Student: The target is the UPF0102 protein RHOS4_03930 from Rhodobacterales, and the binder is a nanobody.

Target sequence: MSGEVSYYAGQTAEEAVARIYDRSGRPVAARRWRGVSGEIDLIAREGAEVIFIEVKKSTSHAAAAARLSRRQMDRIYGAASEFLAGEPRGQLTASRFDVALVDALGRVEIIENAFAA

Starting design: EVQLVESGGGLVQPGGSLTLSCAASGFISSNPPMAWYRQAPGKKRELVAGIFHGDVTEYMDSVKGRFTISRDNAKNSVYLQMNSLRAEDTAVYYCATPAPGYLSVTPDGDDYLLWGQGTLVTVSS

Predicted structure:
Amino acid sequence: MSGEVSYYAGQTAEEAVARIYDRSGRPVAARRWRGVSGEIDLIAREGAEVIFIEVKKSTSHAAAAARLSRRQMDRIYGAASEFLAGEPRGQLTASRFDVALVDALGRVEIIENAFAA
Amino acid sequence: EVQLVESGGGLVQPGGSLTLSCAASGFISSNPPMAWYRQAPGKKRELVAGIFHGDVTEYMDSVKGRFTISRDNAKNSVYLQMNSLRAEDTAVYYCATPAPGYLSVTPDGDDYLLWGQGTLVTVSS
């Protein structure tokens, strides 16, 4: 059984993705974090780095499925900046944006730095 | 793609002032983080100032109170007003922004920053 657990009885795609980050040394710091500019599905940490995660349900794990519109990106960037304001190093905190693709079988593919390529 | 072009560098006396400009194009979002870094000969590149969402600003201690970062969204431009210049401010100044997929800048800079070509500031007594 792979990422399917996220798909059953009271579990969401976000919960499945959160467990993957937690289990890989990247503990989840917040879920569905709401700023004025928008909402971030998951926020995790890896050392001093903050990882902002968008969870997307997709029929495939193709890289194209990870793309977001300009408007979605503006909302995410704004919300991320708002979260960082509360961090010890503020806006100078190291951070990145990941996309987690979750298919109908509950399988998860994480695309780190999803907008970098 | 994303392009950054700095201007405004030059020779200035200690105590003088300069305004650096960074013309930016190709952004994916409407208010990306923008930063100025500088690099003196033989030294590591260092963050000078950054401007973030909501025009929140950050400065390194050595320039706080003397330098001001600002932006003009209508002109897609970011500025660094440098006052009370000192010999140790002599450096090539670079405008930078995180590449898509990255959201912040760090004091040392990271591989994911996109850079302009730089503009030289010389403070000479």

How does the starting design sit?

Tutor: The structures and binding effects described here are all computed, not measured. Numbering runs sequentially along each chain, without an antibody scheme. CDR1 lies against the target helix bearing Arg70, Met73, Asp74 and Tyr77. CDR2 reaches target Ser37, Gly78, Ser81 and the loop at Gln91 and Leu92. CDR3 follows target Thr93 to Phe97 and also meets Asn113 and Phe115.

Student: Taking that as the parent sequence, what does P32Q do?

Tutor: Predicted binding is essentially unchanged, so the parent stays. Binder Pro32 has no steady contact, whereas Gln32 rests against target Tyr77. Nearby CDR1 contacts are both gained and lost, and may cancel out.

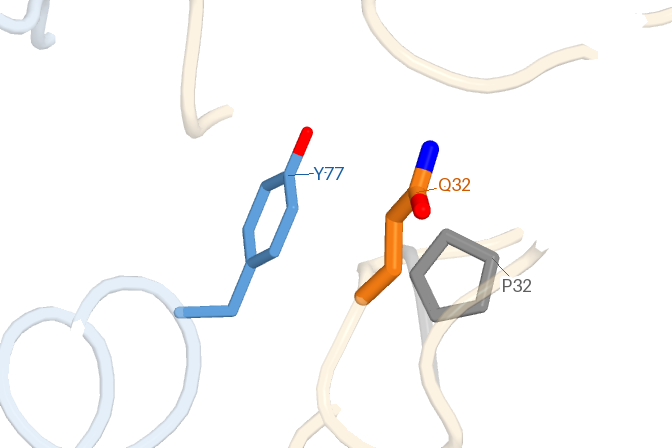
Close-up of P32Q with target Tyr77, showing the old side chain in gray, the new one in orange and the target in blue. Only one of the repeated predictions is pictured each time, with dashes for its possible hydrogen bonds; the text goes by what most predictions agree on, which may be fewer bonds.

Student: What about S29D?

Tutor: It is predicted to weaken binding. Binder Ser29 sits against target Asp74 and Tyr77, and the candidate cannot be placed reliably. Repulsion between the two aspartates is a plausible cause.

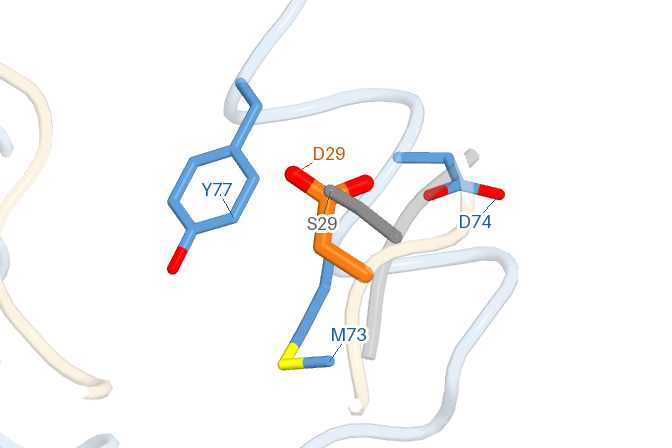
Close-up of S29D with target Met73, Asp74 and Tyr77.

Student: And G101K+P107L, in CDR3?

Tutor: This candidate comes out far behind in the prediction, with no dependable placement. Binder Gly101 makes a backbone hydrogen bond with target Phe97, while Pro107 only grazes target Leu92. Lysine may not fit where the backbones approach so closely, but neither mutation is seen alone.

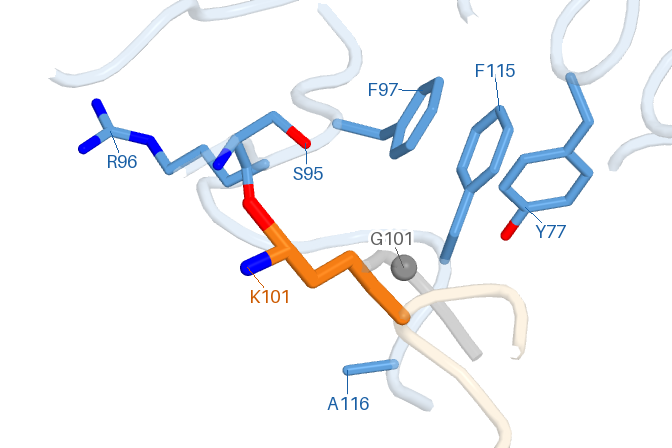
Close-up of G101K with target Tyr77, Ser95, Arg96, Phe97, Phe115 and Ala116.

Student: How does V56K+Y102R+Y112R fare?

Tutor: It is predicted to bind more tightly and becomes the parent sequence. Binder Tyr102 touches target Asn113 and Ala116. Its replacement, Arg102, keeps the hydrogen bond to Asn113, forms a salt bridge with target Glu49, lies along Arg96 and bonds to the Ser95 backbone. Binder Leu103 also gains a backbone bond to Ser95. The binder's new Lys56 and Arg112 only brush the target, so the salt bridge is an attractive explanation, though the credit belongs to the set.

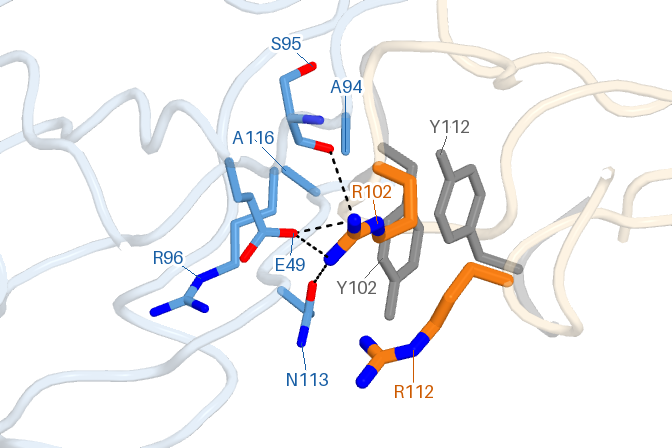
Close-up of Y102R+Y112R with target Glu49, Ala94, Ser95, Arg96, Asn113 and Ala116.

Student: What happens with P32Q+F52T?

Tutor: The pair is computed to be favorable, and both mutations are carried forward. Binder Gln32 again meets target Tyr77. In CDR2, the smaller Thr52 keeps phenylalanine's contact with target Gln91 but gives up Leu92. Binder Phe27 settles against target Arg70 and Met73, and binder Asn31 bonds to the target's Asp74 backbone, while binder Ile28 leaves the target's tail. P32Q alone is neutral in the starting design, so the gain could reflect F52T, the combination or the changed background.

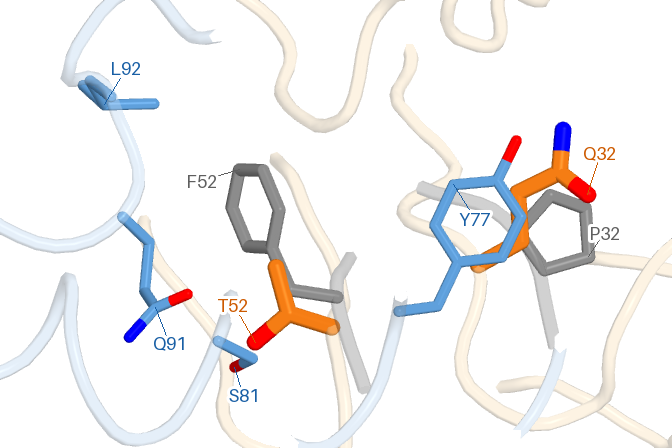
Close-up of P32Q+F52T with target Tyr77, Ser81, Gln91 and Leu92.

Student: And N31Y+P100Q+T106W?

Tutor: It is predicted to bind far worse, and its position is uncertain. In the parent, Asn31 lies against target Tyr77 and Gly78 while bonding to Asp74. Binder Pro100 skims target Asn113 and Phe115, and binder Thr106 rests on target Ala94. Two bulky aromatics may crowd these sites, but the effects cannot be separated.

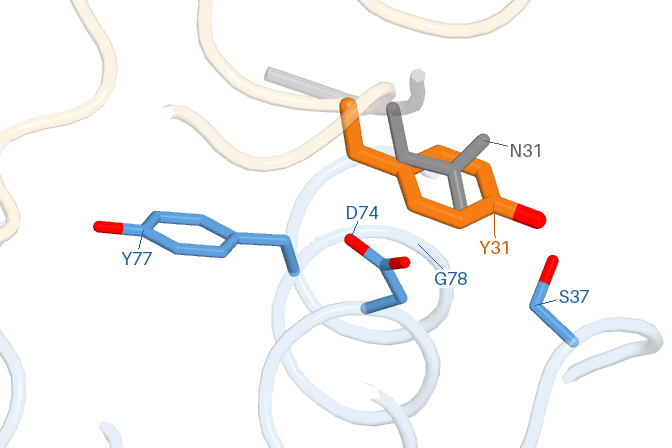
Close-up of N31Y with target Ser37, Asp74, Tyr77 and Gly78.

Student: What does H53E+S104L do?

Tutor: It is computed to be strongly unfavorable, with no trustworthy bound arrangement. Binder His53 hydrogen-bonds to target Ser37 and touches Gly78, Ser81 and Glu82, so glutamate there could be repelled by Glu82. Binder Ser104 bonds to target Thr93 and Ser95, and leucine would replace its hydroxyl with nonpolar bulk. Either could be responsible.

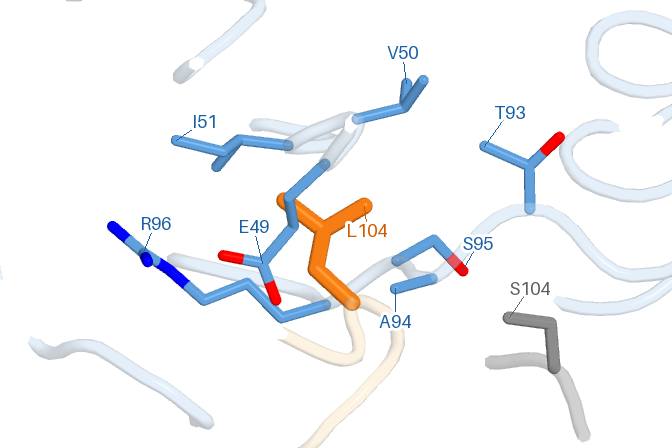
Close-up of S104L, with the variant laid onto the parent's pose, among target Glu49, Val50, Ile51 and Thr93 to Arg96.

Student: How about S29D+S104T?

Tutor: This candidate is predicted to bind much more weakly. Binder Ser29 now hydrogen-bonds to target Asp74 in the parent, and Asp29 puts a like charge there instead. Contacts from binder Gln32, His53 and Leu103 are also lost. Thr104 preserves the bonds of binder Ser104, so suspicion falls on S29D, already unfavorable alone, though threonine's extra methyl may contribute.

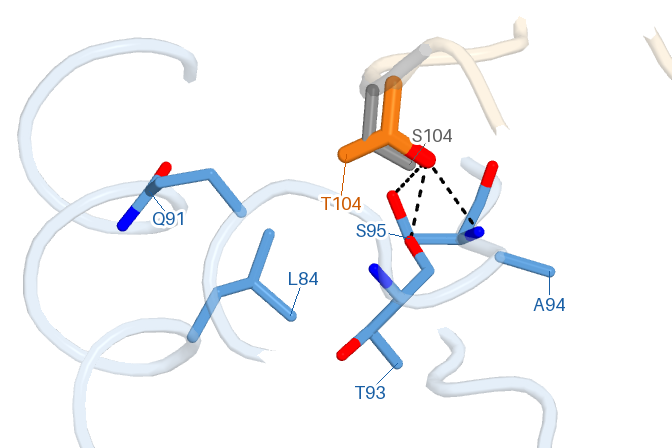
Close-up of S104T with target Leu84, Gln91, Thr93, Ala94 and Ser95.

Student: What does R102Y do by itself?

Tutor: Restoring tyrosine is predicted to weaken binding greatly, and the model no longer settles on a placement. Neutral tyrosine cannot replace the salt bridge between binder Arg102 and target Glu49. This isolates position 102 and suggests that its positive charge matters in this parent.

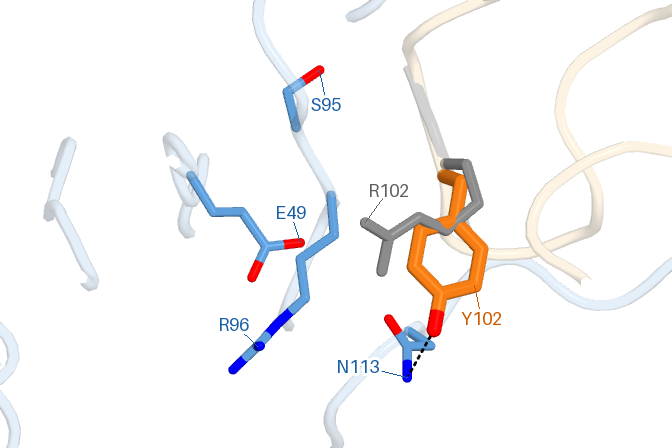
Close-up of R102Y with target Glu49, Ser95, Arg96 and Asn113.

Student: And H53F?

Tutor: It comes out behind in the prediction. Binder Phe53 still lies against target Gly78 and Ser81 but lacks histidine's bond to Ser37 and its contact with Glu82. Binder Leu103 also loses target Ala80. This patch appears to prefer a polar ring.

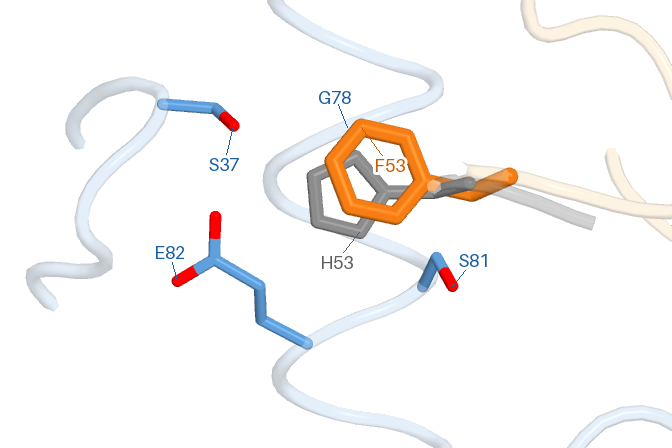
Close-up of H53F with target Ser37, Gly78, Ser81 and Glu82.

Student: What about L103K?

Tutor: The mutation is computed to be highly unfavorable, leaving no credible placement. Binder Leu103 nestles among target Phe52, Ile76, Tyr77, Ala80, Arg96, Phe97 and Phe115. Burying a charge in that largely hydrophobic pocket is probably costly.

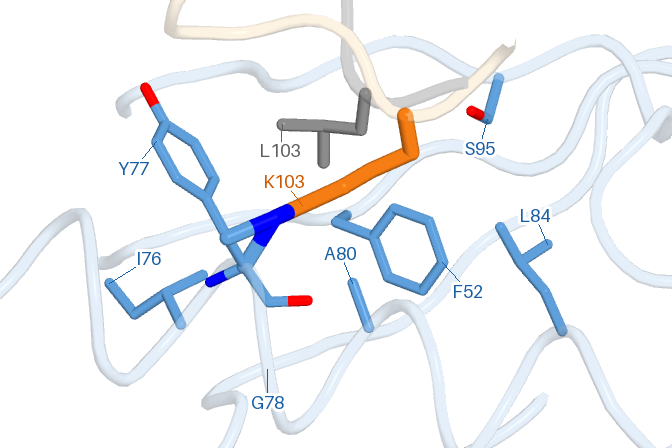
Close-up of L103K with target Phe52, Ile76, Tyr77, Gly78, Ala80, Leu84 and Ser95.

Student: How does R102K compare?

Tutor: It is predicted to strengthen binding and joins the parent sequence. Binder Lys102 keeps the salt bridge to target Glu49 and the bond to Asn113, but drops arginine's contacts with Ser95 and Arg96. Binder Arg112 now touches target Ala94 and bonds to the Ser95 backbone. Perhaps the slimmer lysine supplies the charge while making room for Arg112.

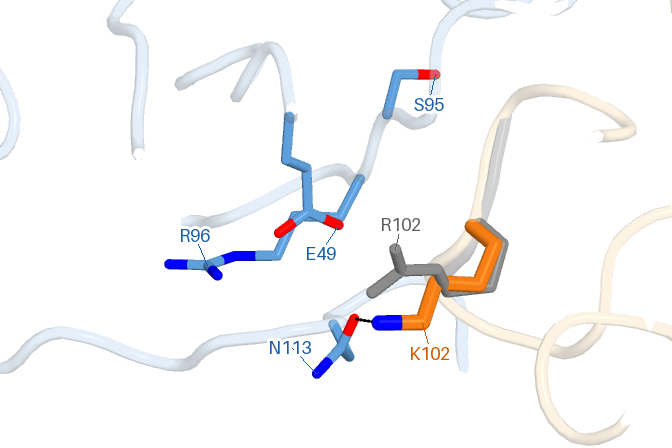
Close-up of R102K with target Glu49, Ser95, Arg96 and Asn113.

Student: What happens with S29I+T106S?

Tutor: The candidate is predicted to bind much worse. Binder Ile29 loses serine's hold on target Asp74 and Tyr77, and binder Phe27 and Asn31 lose helix contacts too. Binder Ser106 keeps target Ala94 and adds a bond to the Leu92 backbone, while binder His53 and Lys102 gain helix contacts. The loosened CDR1 seems to outweigh these gains, though neither mutation is isolated.

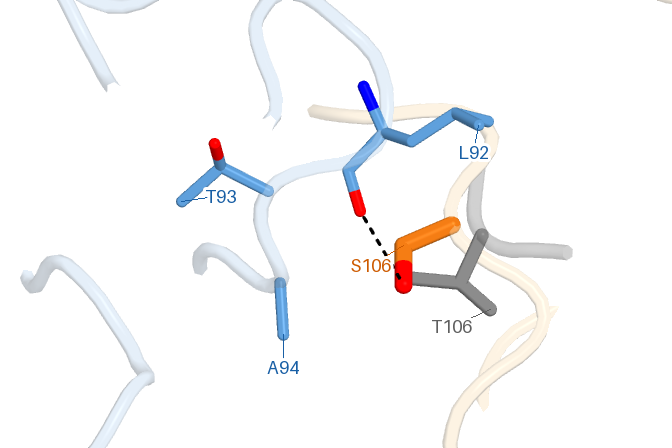
Close-up of T106S with target Leu92, Thr93 and Ala94.

Student: And F27Q+S29I?

Tutor: That pair comes out far behind in the prediction. Neither new residue has a steady contact, so binder position 27 gives up target Arg70 and Met73, and position 29 gives up Asp74 and Tyr77. Binder Asn31 also lets go of the helix. Both candidates containing Ile29 loosen CDR1, which suggests that the small hydroxyl side chain helps seat the loop.

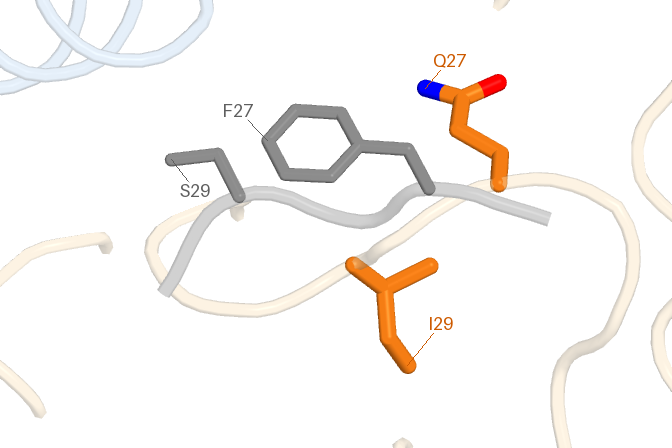
Close-up of F27Q+S29I, with the old binder laid onto the new pose and no target residue near enough to draw.

Student: What does F27N do?

Tutor: It is computed to be about neutral, so the parent stays. Binder Asn27 loses target Met73 but stays against Arg70 and hydrogen-bonds to it. Binder Ser30 and Thr106 gain bonds while Ser104 loses one. An aromatic ring seems dispensable here.

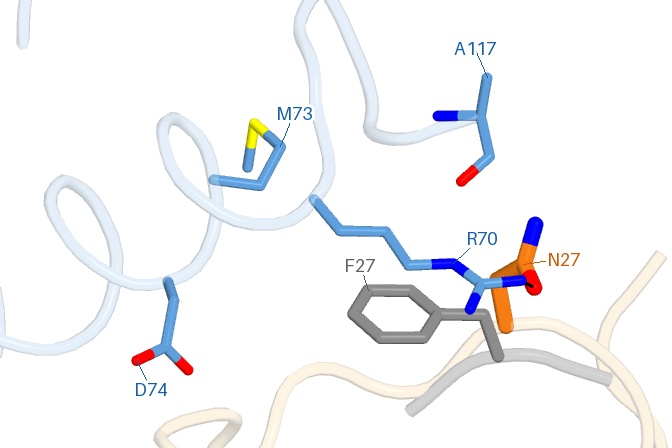
Close-up of F27N with target Arg70, Met73, Asp74 and Ala117.

Student: How about P100R+S104G+V105I?

Tutor: It is predicted to bind far more weakly. Binder Arg100 keeps proline's contact with target Phe115, bonds to its backbone and reaches Ala116, while binder Ile105 meets target Leu92 more fully than valine. However, binder Gly104 retains only a backbone bond to target Ser95, and binder Leu103 loses target Ile76. Losing the serine hydroxyl and adding flexibility may unsettle CDR3, but the other mutations could share the blame.

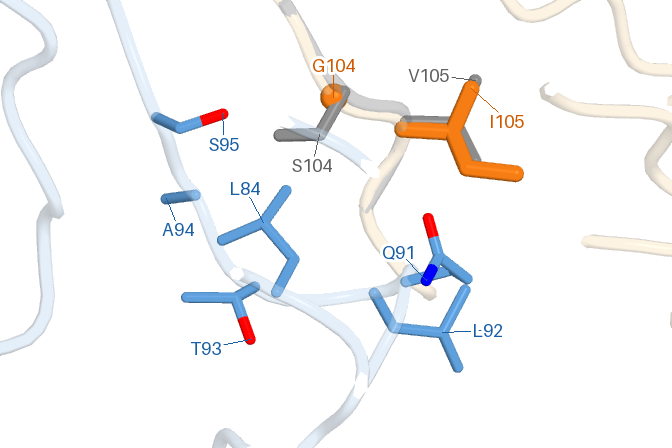
Close-up of S104G+V105I with target Leu84 and Gln91 to Ser95.

Student: Which design ranks highest overall?

Tutor: The one carrying P32Q+F52T+V56K+Y102K+Y112R. It is predicted to bind far better than the start, with a confidently modelled interface.

Final design: EVQLVESGGGLVQPGGSLTLSCAASGFISSNQPMAWYRQAPGKKRELVAGITHGDKTEYMDSVKGRFTISRDNAKNSVYLQMNSLRAEDTAVYYCATPAPGKLSVTPDGDDRLLWGQGTLVTVSS

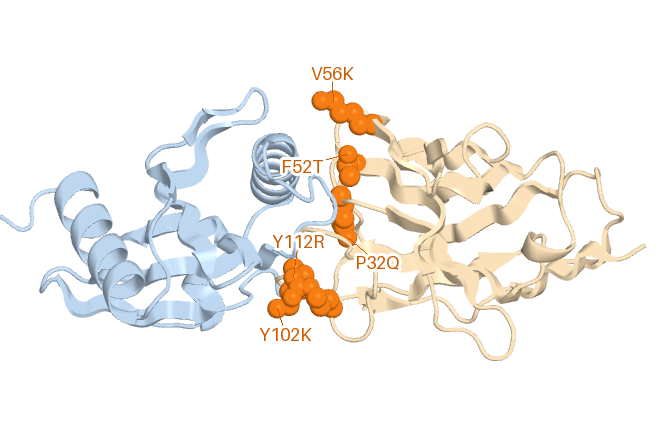
The whole final complex, with the target in pale blue, the binder in pale orange and side chains that differ from the start as orange spheres.

Student: What does this target want from a binder?

Tutor: The predictions favor a CDR3 with hydrophobic Leu103 in the pocket and a positive residue at 102, lysine ahead of arginine, facing target Glu49. Binder Arg112 also pairs with Glu49 in the final design. Binder Gly101 and Ser104 supply hydrogen bonds along target Thr93 to Phe97 and look worth keeping, although the evidence comes from combined mutations.

Along the target helix, the predictions favor small, polar binder residues at Ser29 and Asn31 beside target Asp74, and histidine over phenylalanine at binder position 53. Binder Gln32 and Thr52 are favored together, and position 27 accepts phenylalanine or asparagine. In the binder, they argue against aspartate and probably isoleucine at 29, tyrosine in place of the charge at 102, and a buried charge at 103.